# Recognition of a Stentor truncated hemoglobin by a nanobody

The target was the group 1 truncated hemoglobin of Stentor coeruleus.

Target sequence: MSVFERVGGTPAVTALIDNFYVKIMASPLVTPTFAGRDIAAIKAHSVAYFSSALGSGVAYEGRTILQSHTGLGVTEEQYNAVAAMLVATMNEMNIPADIQDAIVGVATSIKAEIVGH

Starting nanobody, numbered sequentially rather than by an antibody scheme: QVQLQESGGGLVQAGGSLRLSCAASGSKTRFRYMGWYRQAPGKEREQVAGISRSGITLYADSVKGRFTISRDNDTVYLQMNSLKPEDTAVYYCAAFQYYRRDGVSLDIYWGQGTQVTVSS

All structures and outcomes described here are model predictions, not experimental results.

## CDR2 and the neighboring loops

The first step put phenylalanine in place of the binder's Leu58, which lay against the target's Val3, Leu54 and Ala102. The change reduced predicted binding, and the starting design remained the reference. No reliable binding mode emerged; the ring may have been too bulky for this hydrophobic patch.

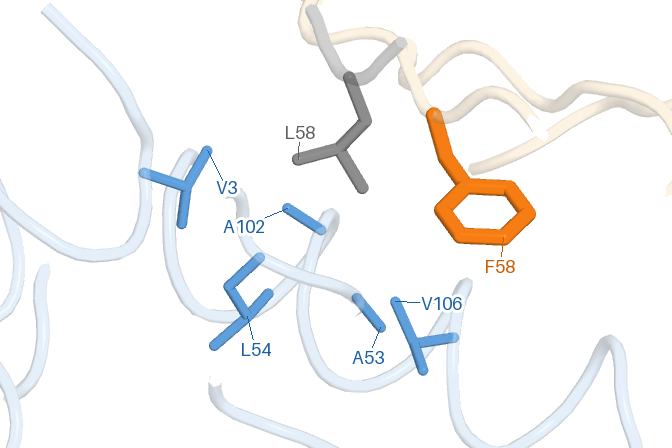
Phenylalanine (orange) in place of the binder's Leu58 (gray), with the target's Val3, Leu54 and Ala102 in blue. These views use one predicted model apiece and draw its polar contacts as dashes; only those that persist from model to model count as bonds in the text.

Next came tyrosine in place of the binder's Ile56, isoleucine in place of Tyr98 and glutamine in place of Leu106. On the target, Ile56 had touched Asp98, Tyr98 had met Val104 and hydrogen-bonded to Asp101, and Leu106 had met Tyr79 and Ala83, with a backbone hydrogen bond to Lys111. Once these changes were introduced, the modelled interaction weakened. The complex was too uncertain to apportion blame.

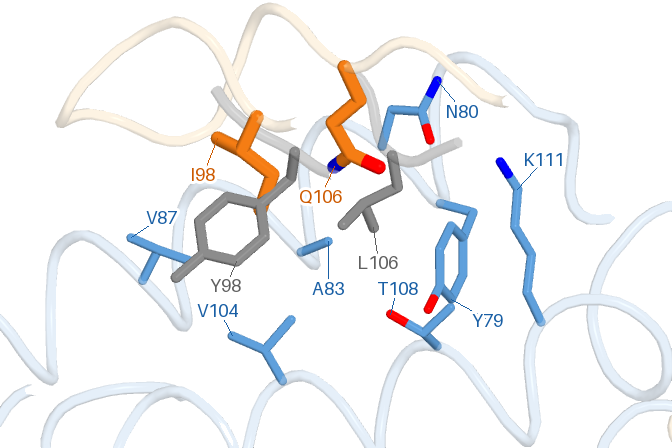
Glutamine and isoleucine in place of the binder's Leu106 and Tyr98, near the target's Tyr79, Ala83 and Val104.

Lysine was then tried in place of the binder's Tyr33, a CDR1 residue resting on the target's Ala102 and Gly105. Against the reference, it was predicted to make a poorer binder, with no well-defined placement. Such small residues leave a flat stretch of helix, which probably suited a ring better than a flexible, charged chain.

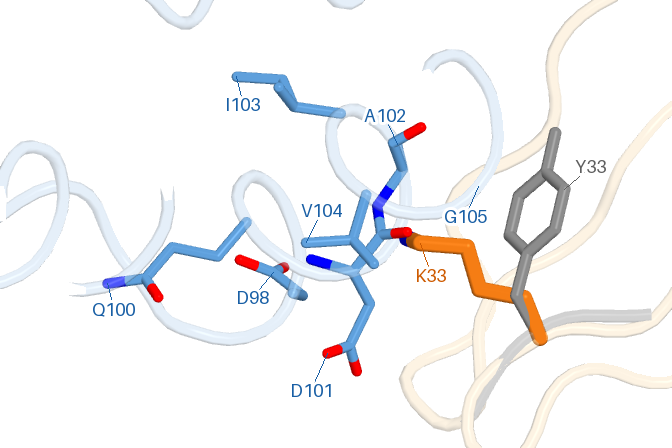
Lysine in place of the binder's Tyr33, overlaid on the earlier complex near the target's Asp101, Ala102 and Gly105.

Another step put leucine in place of the binder's Ile56, whose sole partner was the target's Asp98. The prediction flagged a large affinity gain, and this became the reference. Leucine reached the target's Val3, Arg6 and Ile99 as well as Asp98, while the binder's Arg100 picked up the target's Ala97 and Gln100. Branching farther from the backbone likely let the same atoms fit between the two target helices.

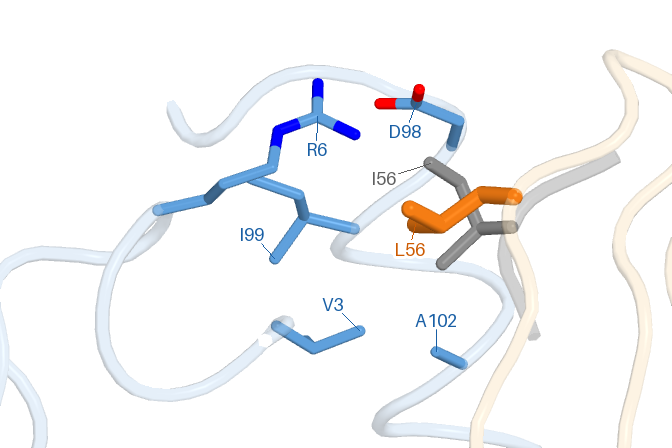
Leucine in place of the binder's Ile56, among the target's Val3, Arg6, Asp98 and Ile99.

Histidine in place of the binder's Tyr33 was paired with alanine in place of Ser52. The tyrosine had covered the target's Asp101, Ala102 and Gly105, and the serine had grazed its Asp98. Were the binder to take on both, the expected result would be a large loss of binding. No dependable complex was obtained, and either the smaller ring or the missing hydroxyl could have been responsible.

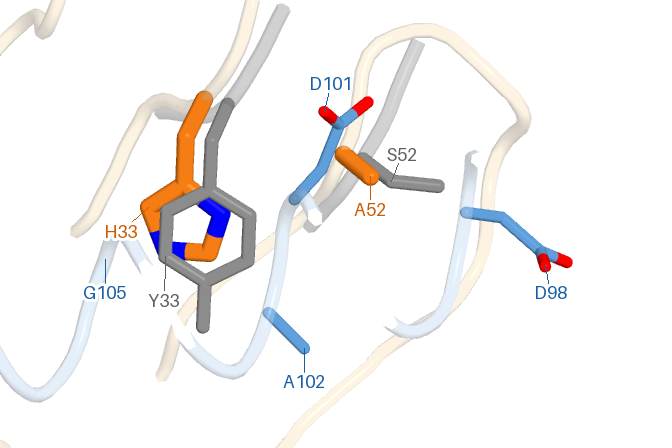
Histidine and alanine in place of the binder's Tyr33 and Ser52, beside the target's Asp98, Asp101, Ala102 and Gly105.

## CDR3 and the flanks of the site

Proline was placed at the binder's Gly103, a CDR3 residue with no lasting target contact. The change boosted predicted binding and was carried forward. Proline made no consistent contact at this stage either, so contacts did not explain the gain; it may have stiffened the loop in a useful shape.

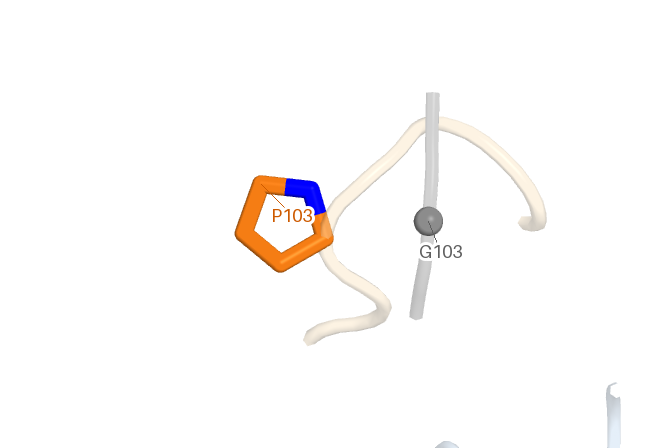
Proline in place of the binder's Gly103, with no target residue near enough to be drawn.

The following step put asparagine in place of the binder's Arg32, threonine in place of Ser52 and glutamine in place of Leu106. These had, respectively, formed a salt bridge with the target's Asp101, brushed its Asp98 and leaned on its Ala83. With all three introduced, the computed interaction strengthened, giving a new reference. Asparagine stayed against the target's Asp101, threonine met Asp101 and Ala102, and glutamine only skimmed the surface. The binder's framework Glu44 also gained a hydrogen bond to the target's Thr64. No change could be credited alone, but the salt bridge appeared dispensable in this combination.

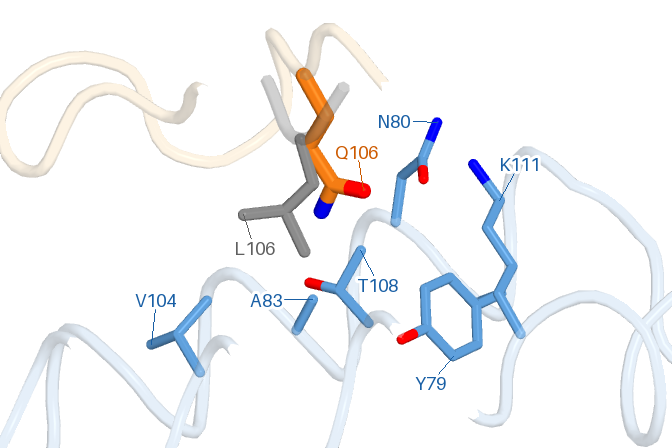
Glutamine in place of the binder's Leu106, near the target's Tyr79, Asn80, Ala83, Thr108 and Lys111.

Proline was tried in place of the binder's Leu58, which now touched the target's Val3 and Leu54. It was predicted to leave a far poorer binder than the reference. Proline kept the target's Val3 and met Ala102 but lost Leu54, and new framework hydrogen bonds to the target's backbone did not compensate. Its short ring probably filled the patch badly and may have distorted the binder's strand.

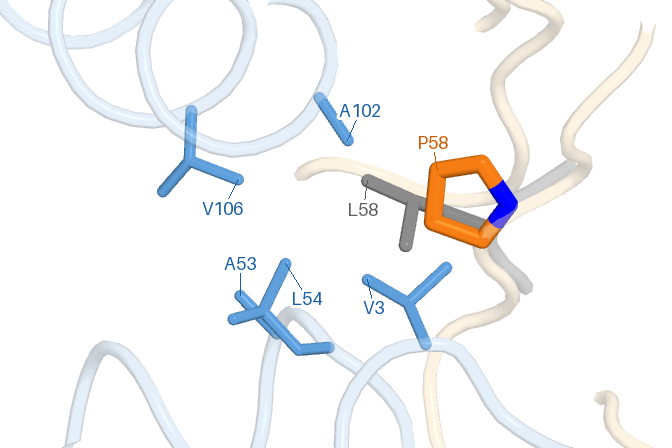
Proline in place of the binder's Leu58, near the target's Val3, Leu54 and Ala102.

Phenylalanine was next put in place of the binder's Ile108, which sat against the target's Thr108. The model flagged a loss of affinity. The ring added a contact with the target's Lys111, but the nanobody shifted: its Tyr33 left the target's Ala102, and its Glu44 lost the bond to the target's Thr64. Accommodating the ring apparently cost more than it brought.

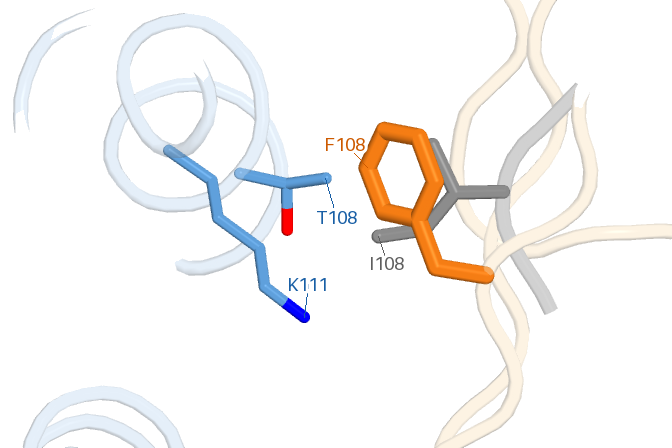
Phenylalanine in place of the binder's Ile108, beside the target's Thr108 and Lys111.

## The helix face around the target's Asp101

One step combined aspartate in place of the binder's Asn32, histidine in place of Tyr33 and valine in place of Leu56. On the target, Asn32 had touched Asp101, Tyr33 had covered Ala102 and Gly105, and Leu56 had met Val3, Arg6, Asp98 and Ile99. Adopting the set was expected to bring a large loss of binding. No credible placement was found. Charge repulsion, a smaller ring and a shorter aliphatic chain were all possible causes.

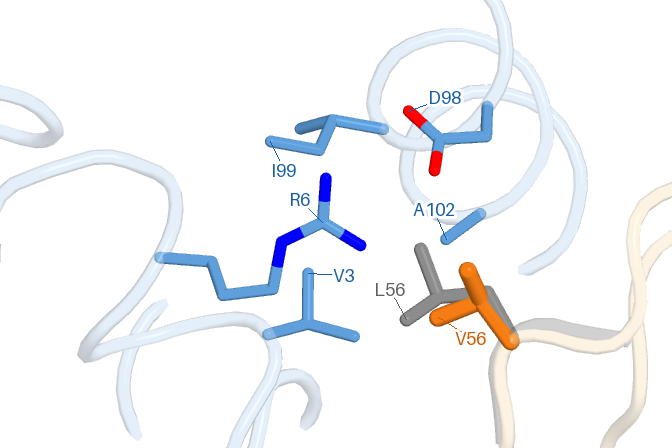
Valine in place of the binder's Leu56, overlaid on the earlier complex near the target's Val3, Arg6, Asp98 and Ile99.

Arginine was tested alone in place of the binder's Tyr33, still lying over the target's Ala102 and Gly105. It sharply reduced predicted binding and left the complex ill defined. As with lysine, nearby target aspartates were seemingly not enough to make a positive charge a substitute for the ring.

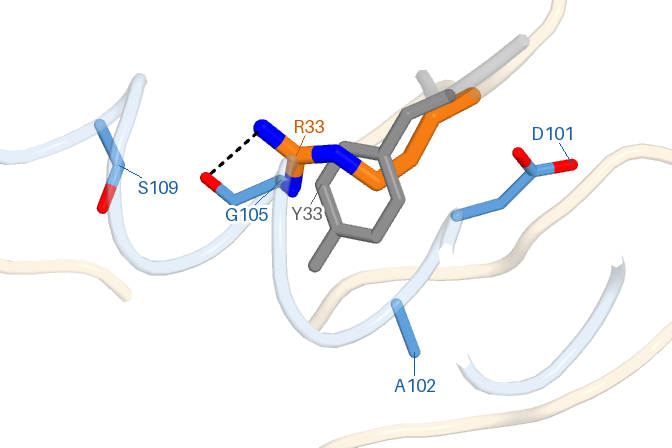
Arginine in place of the binder's Tyr33, near the target's Asp101, Ala102 and Gly105.

Within CDR3, phenylalanine in place of Tyr98 came with lysine in place of Pro103 and glycine in place of Val104. On the target, the tyrosine had touched Asp101 and Val104, the proline had by now settled on Ala84 and Val87, and the valine had met Asn80. Once these were introduced, the modelled interaction weakened greatly. No trustworthy structure resulted; losing proline while gaining glycine may have loosened the loop, though the missing hydroxyl could also have mattered.

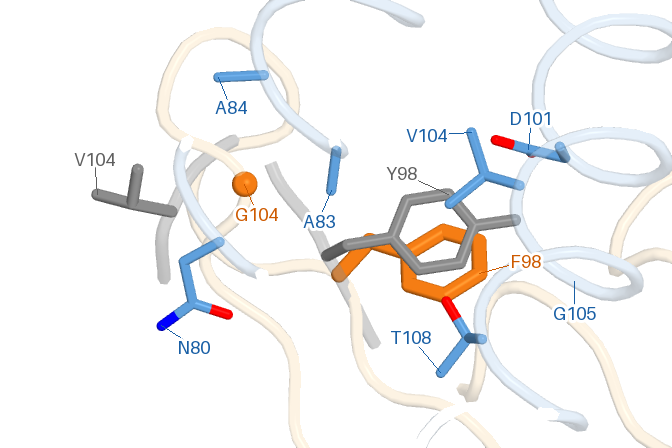
Phenylalanine and glycine in place of the binder's Tyr98 and Val104, near the target's Asn80, Asp101 and Val104.

Glycine in place of the binder's Ser54 was then joined by valine in place of Phe96. The serine had barely reached the target's Asp98, and the phenylalanine had spanned its Gly105, Thr108 and Ser109. The pair was predicted to make a better binder and became the reference. Valine kept the target's Gly105 and Thr108, while the glycine backbone and the binder's Thr52 both hydrogen-bonded to the target's Asp98. The backbone of the binder's Arg100 also bonded to the target's Asn91. Smaller side chains may have allowed closer seating, though neither change was tested alone.

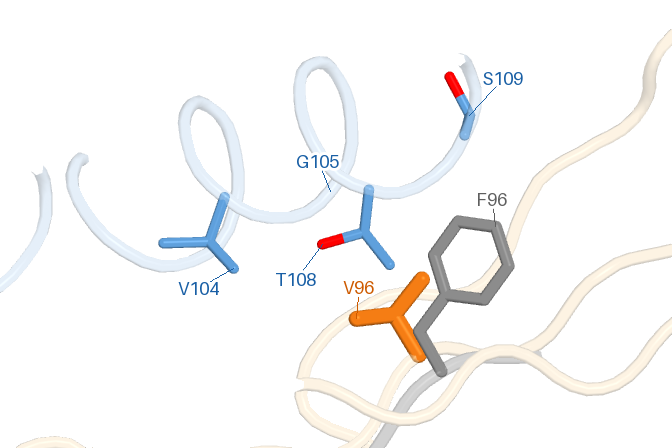
Valine in place of the binder's Phe96, facing the target's Gly105, Thr108 and Ser109.

A further step put leucine in place of the binder's Tyr33 and arginine in place of Tyr98. The first had covered the target's Ala102 and Gly105; the second had touched its Val87 and Val104 and hydrogen-bonded to Asp101. The prediction flagged a large affinity loss. Arginine formed a salt bridge with the target's Asp101, but leucine made only glancing contact. The nanobody moved, and its framework Glu44 and Arg45 lost their links to the target's Thr64 and Glu113. The new ion pair apparently could not replace the packing of the rings.

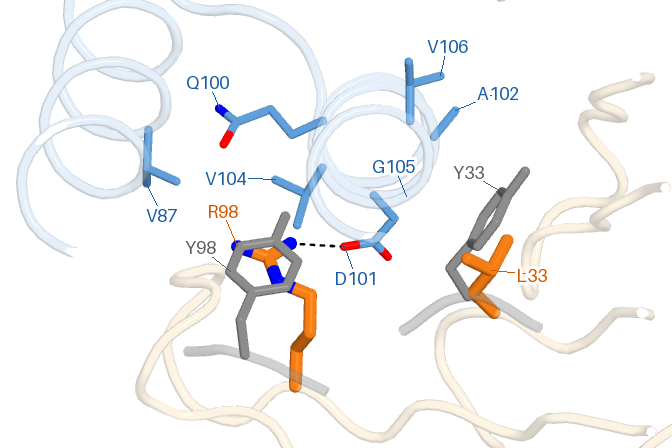
Arginine and leucine in place of the binder's Tyr98 and Tyr33, near the target's Val87, Asp101, Ala102 and Gly105.

## Aliphatic contacts and the polar rim

Isoleucine was tried in place of the binder's Leu58, the partner of the target's Val3 and Leu54. Were the binder to take it on, predicted binding would stay about the same, so leucine was retained. Isoleucine kept only the target's Val3. Together with phenylalanine and proline, this suggested that a medium aliphatic chain mattered more here than its branching.

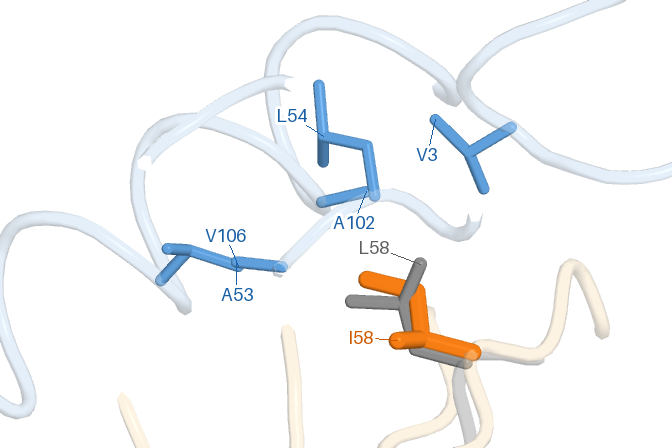
Isoleucine in place of the binder's Leu58, near the target's Val3, Leu54 and Ala102.

Alanine in place of both the binder's Gly55 and Ser105 accompanied valine in place of Ile108. The first two had grazed the target's Asp98 and Asn80, respectively, while Ile108 had rested on its Thr108 and Ser109. Together the changes reduced predicted binding. The binder's Ala55 still brushed the target, but its Ala105 and Val108 held no stable contact. Valine may have been too short, although the alanines could have contributed.

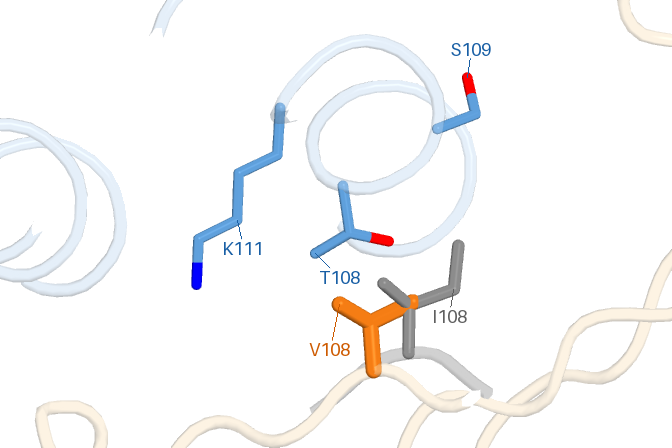
Valine in place of the binder's Ile108, near the target's Thr108, Ser109 and Lys111.

Aspartate was put in place of the binder's Thr52, which hydrogen-bonded to the target's Asp98 and touched its Asp101 and Ala102. Once it was introduced, the computed interaction became much weaker, with no convincing binding mode. A carboxylate between two target aspartates would likely be repelled, and could not donate the hydrogen bond.

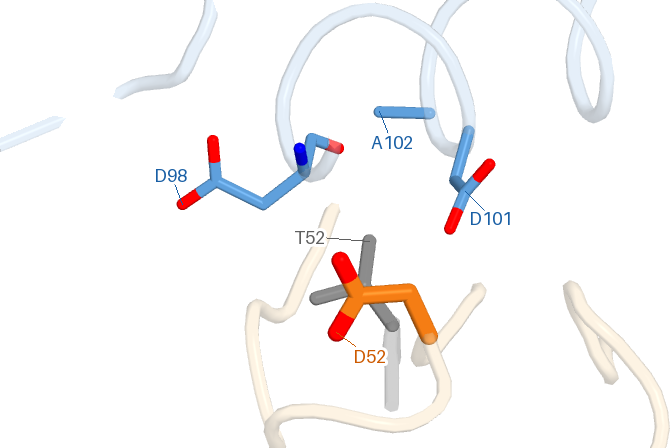
Aspartate in place of the binder's Thr52, beside the target's Asp98, Asp101 and Ala102.

Proline was tested in place of the binder's Val96, which met the target's Gly105 and Thr108. Against the reference, it was predicted to give a much poorer binder. It kept only the target's Thr108, and the binder's Asn32 and Gly54 lost hydrogen bonds to the target's Asp101 and Asp98. Since both phenylalanine and valine had been accommodated, backbone distortion at the base of CDR3 seemed likelier than a problem of size.

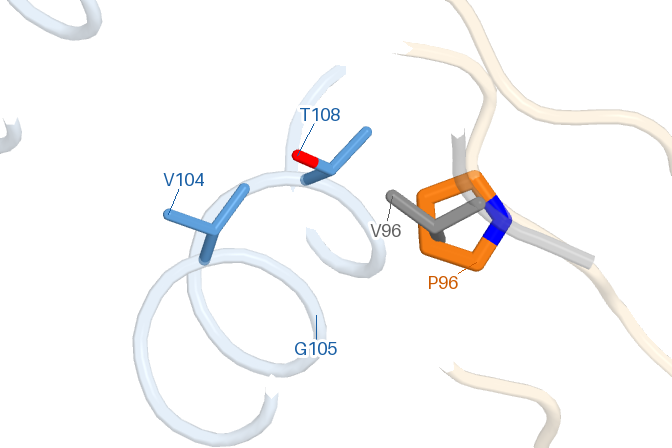
Proline in place of the binder's Val96, facing the target's Val104, Gly105 and Thr108.

Leucine was put in place of the binder's Arg100, which lay along the target's Ala97 and Gln100 and bonded through its backbone to Asn91. The model flagged a large drop in affinity. Leucine found no lasting partner, and the same hydrogen bonds from the binder's Asn32 and Gly54 disappeared. Arginine's long, polar side chain probably suited this rim and helped seat the neighboring loops.

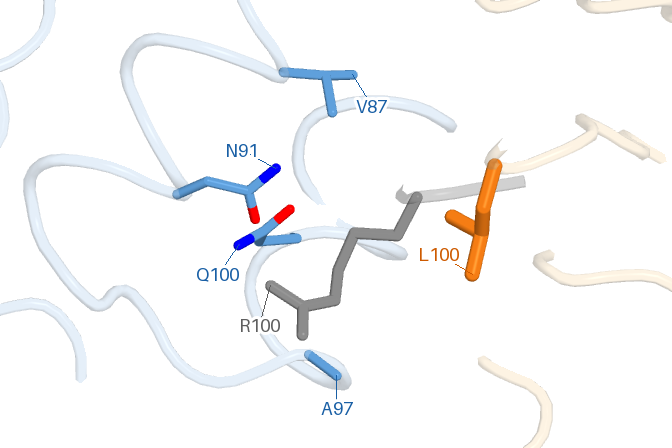
Leucine in place of the binder's Arg100, near the target's Asn91, Ala97 and Gln100.

## What the target favored

The best design was the reference established by glycine at 54 and valine at 96, which also carried Asn32, Thr52, Leu56, Pro103 and Gln106. It was predicted to bind far better than the starting nanobody, through a confidently modelled interface.

Final sequence: QVQLQESGGGLVQAGGSLRLSCAASGSKTRFNYMGWYRQAPGKEREQVAGITRGGLTLYADSVKGRFTISRDNDTVYLQMNSLKPEDTAVYYCAAVQYYRRDPVSQDIYWGQGTQVTVSS

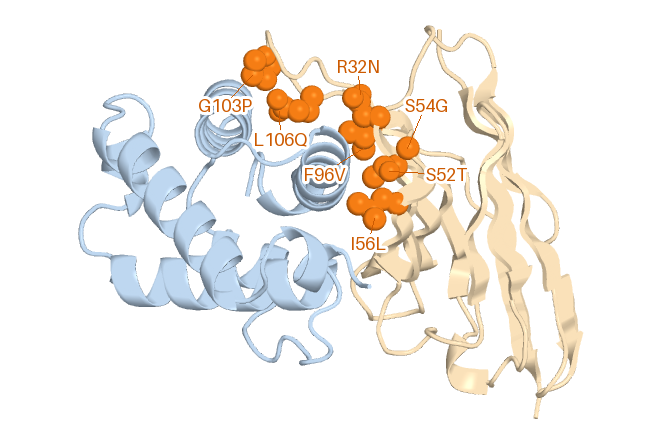
The final complex, with the target pale blue, the binder pale orange and side chains differing from the start as orange spheres.

The predictions favored a binder lying along the target helix from Asp98 to Ser109. Tyrosine at binder position 33 covered the target's Ala102 and Gly105, and every variant without it fared worse. Tyrosine at 98 combined packing with a hydrogen bond to the target's Asp101, though it was never varied alone. The binder's Asn32, Thr52 and Gly54 backbone offered the target's Asp98 and Asp101 neutral hydrogen bonds.

Around this center, the predictions favored leucine at binder position 56, the clearest single gain, and leucine or isoleucine at 58, both facing the target's Val3. In CDR3 they favored arginine at 100, proline at 103 and isoleucine at 108, with valine accepted at 96. They disfavored a positive charge at 33, a negative charge at 52, phenylalanine at 58 or 108, proline at 58 or 96, and leucine at 100.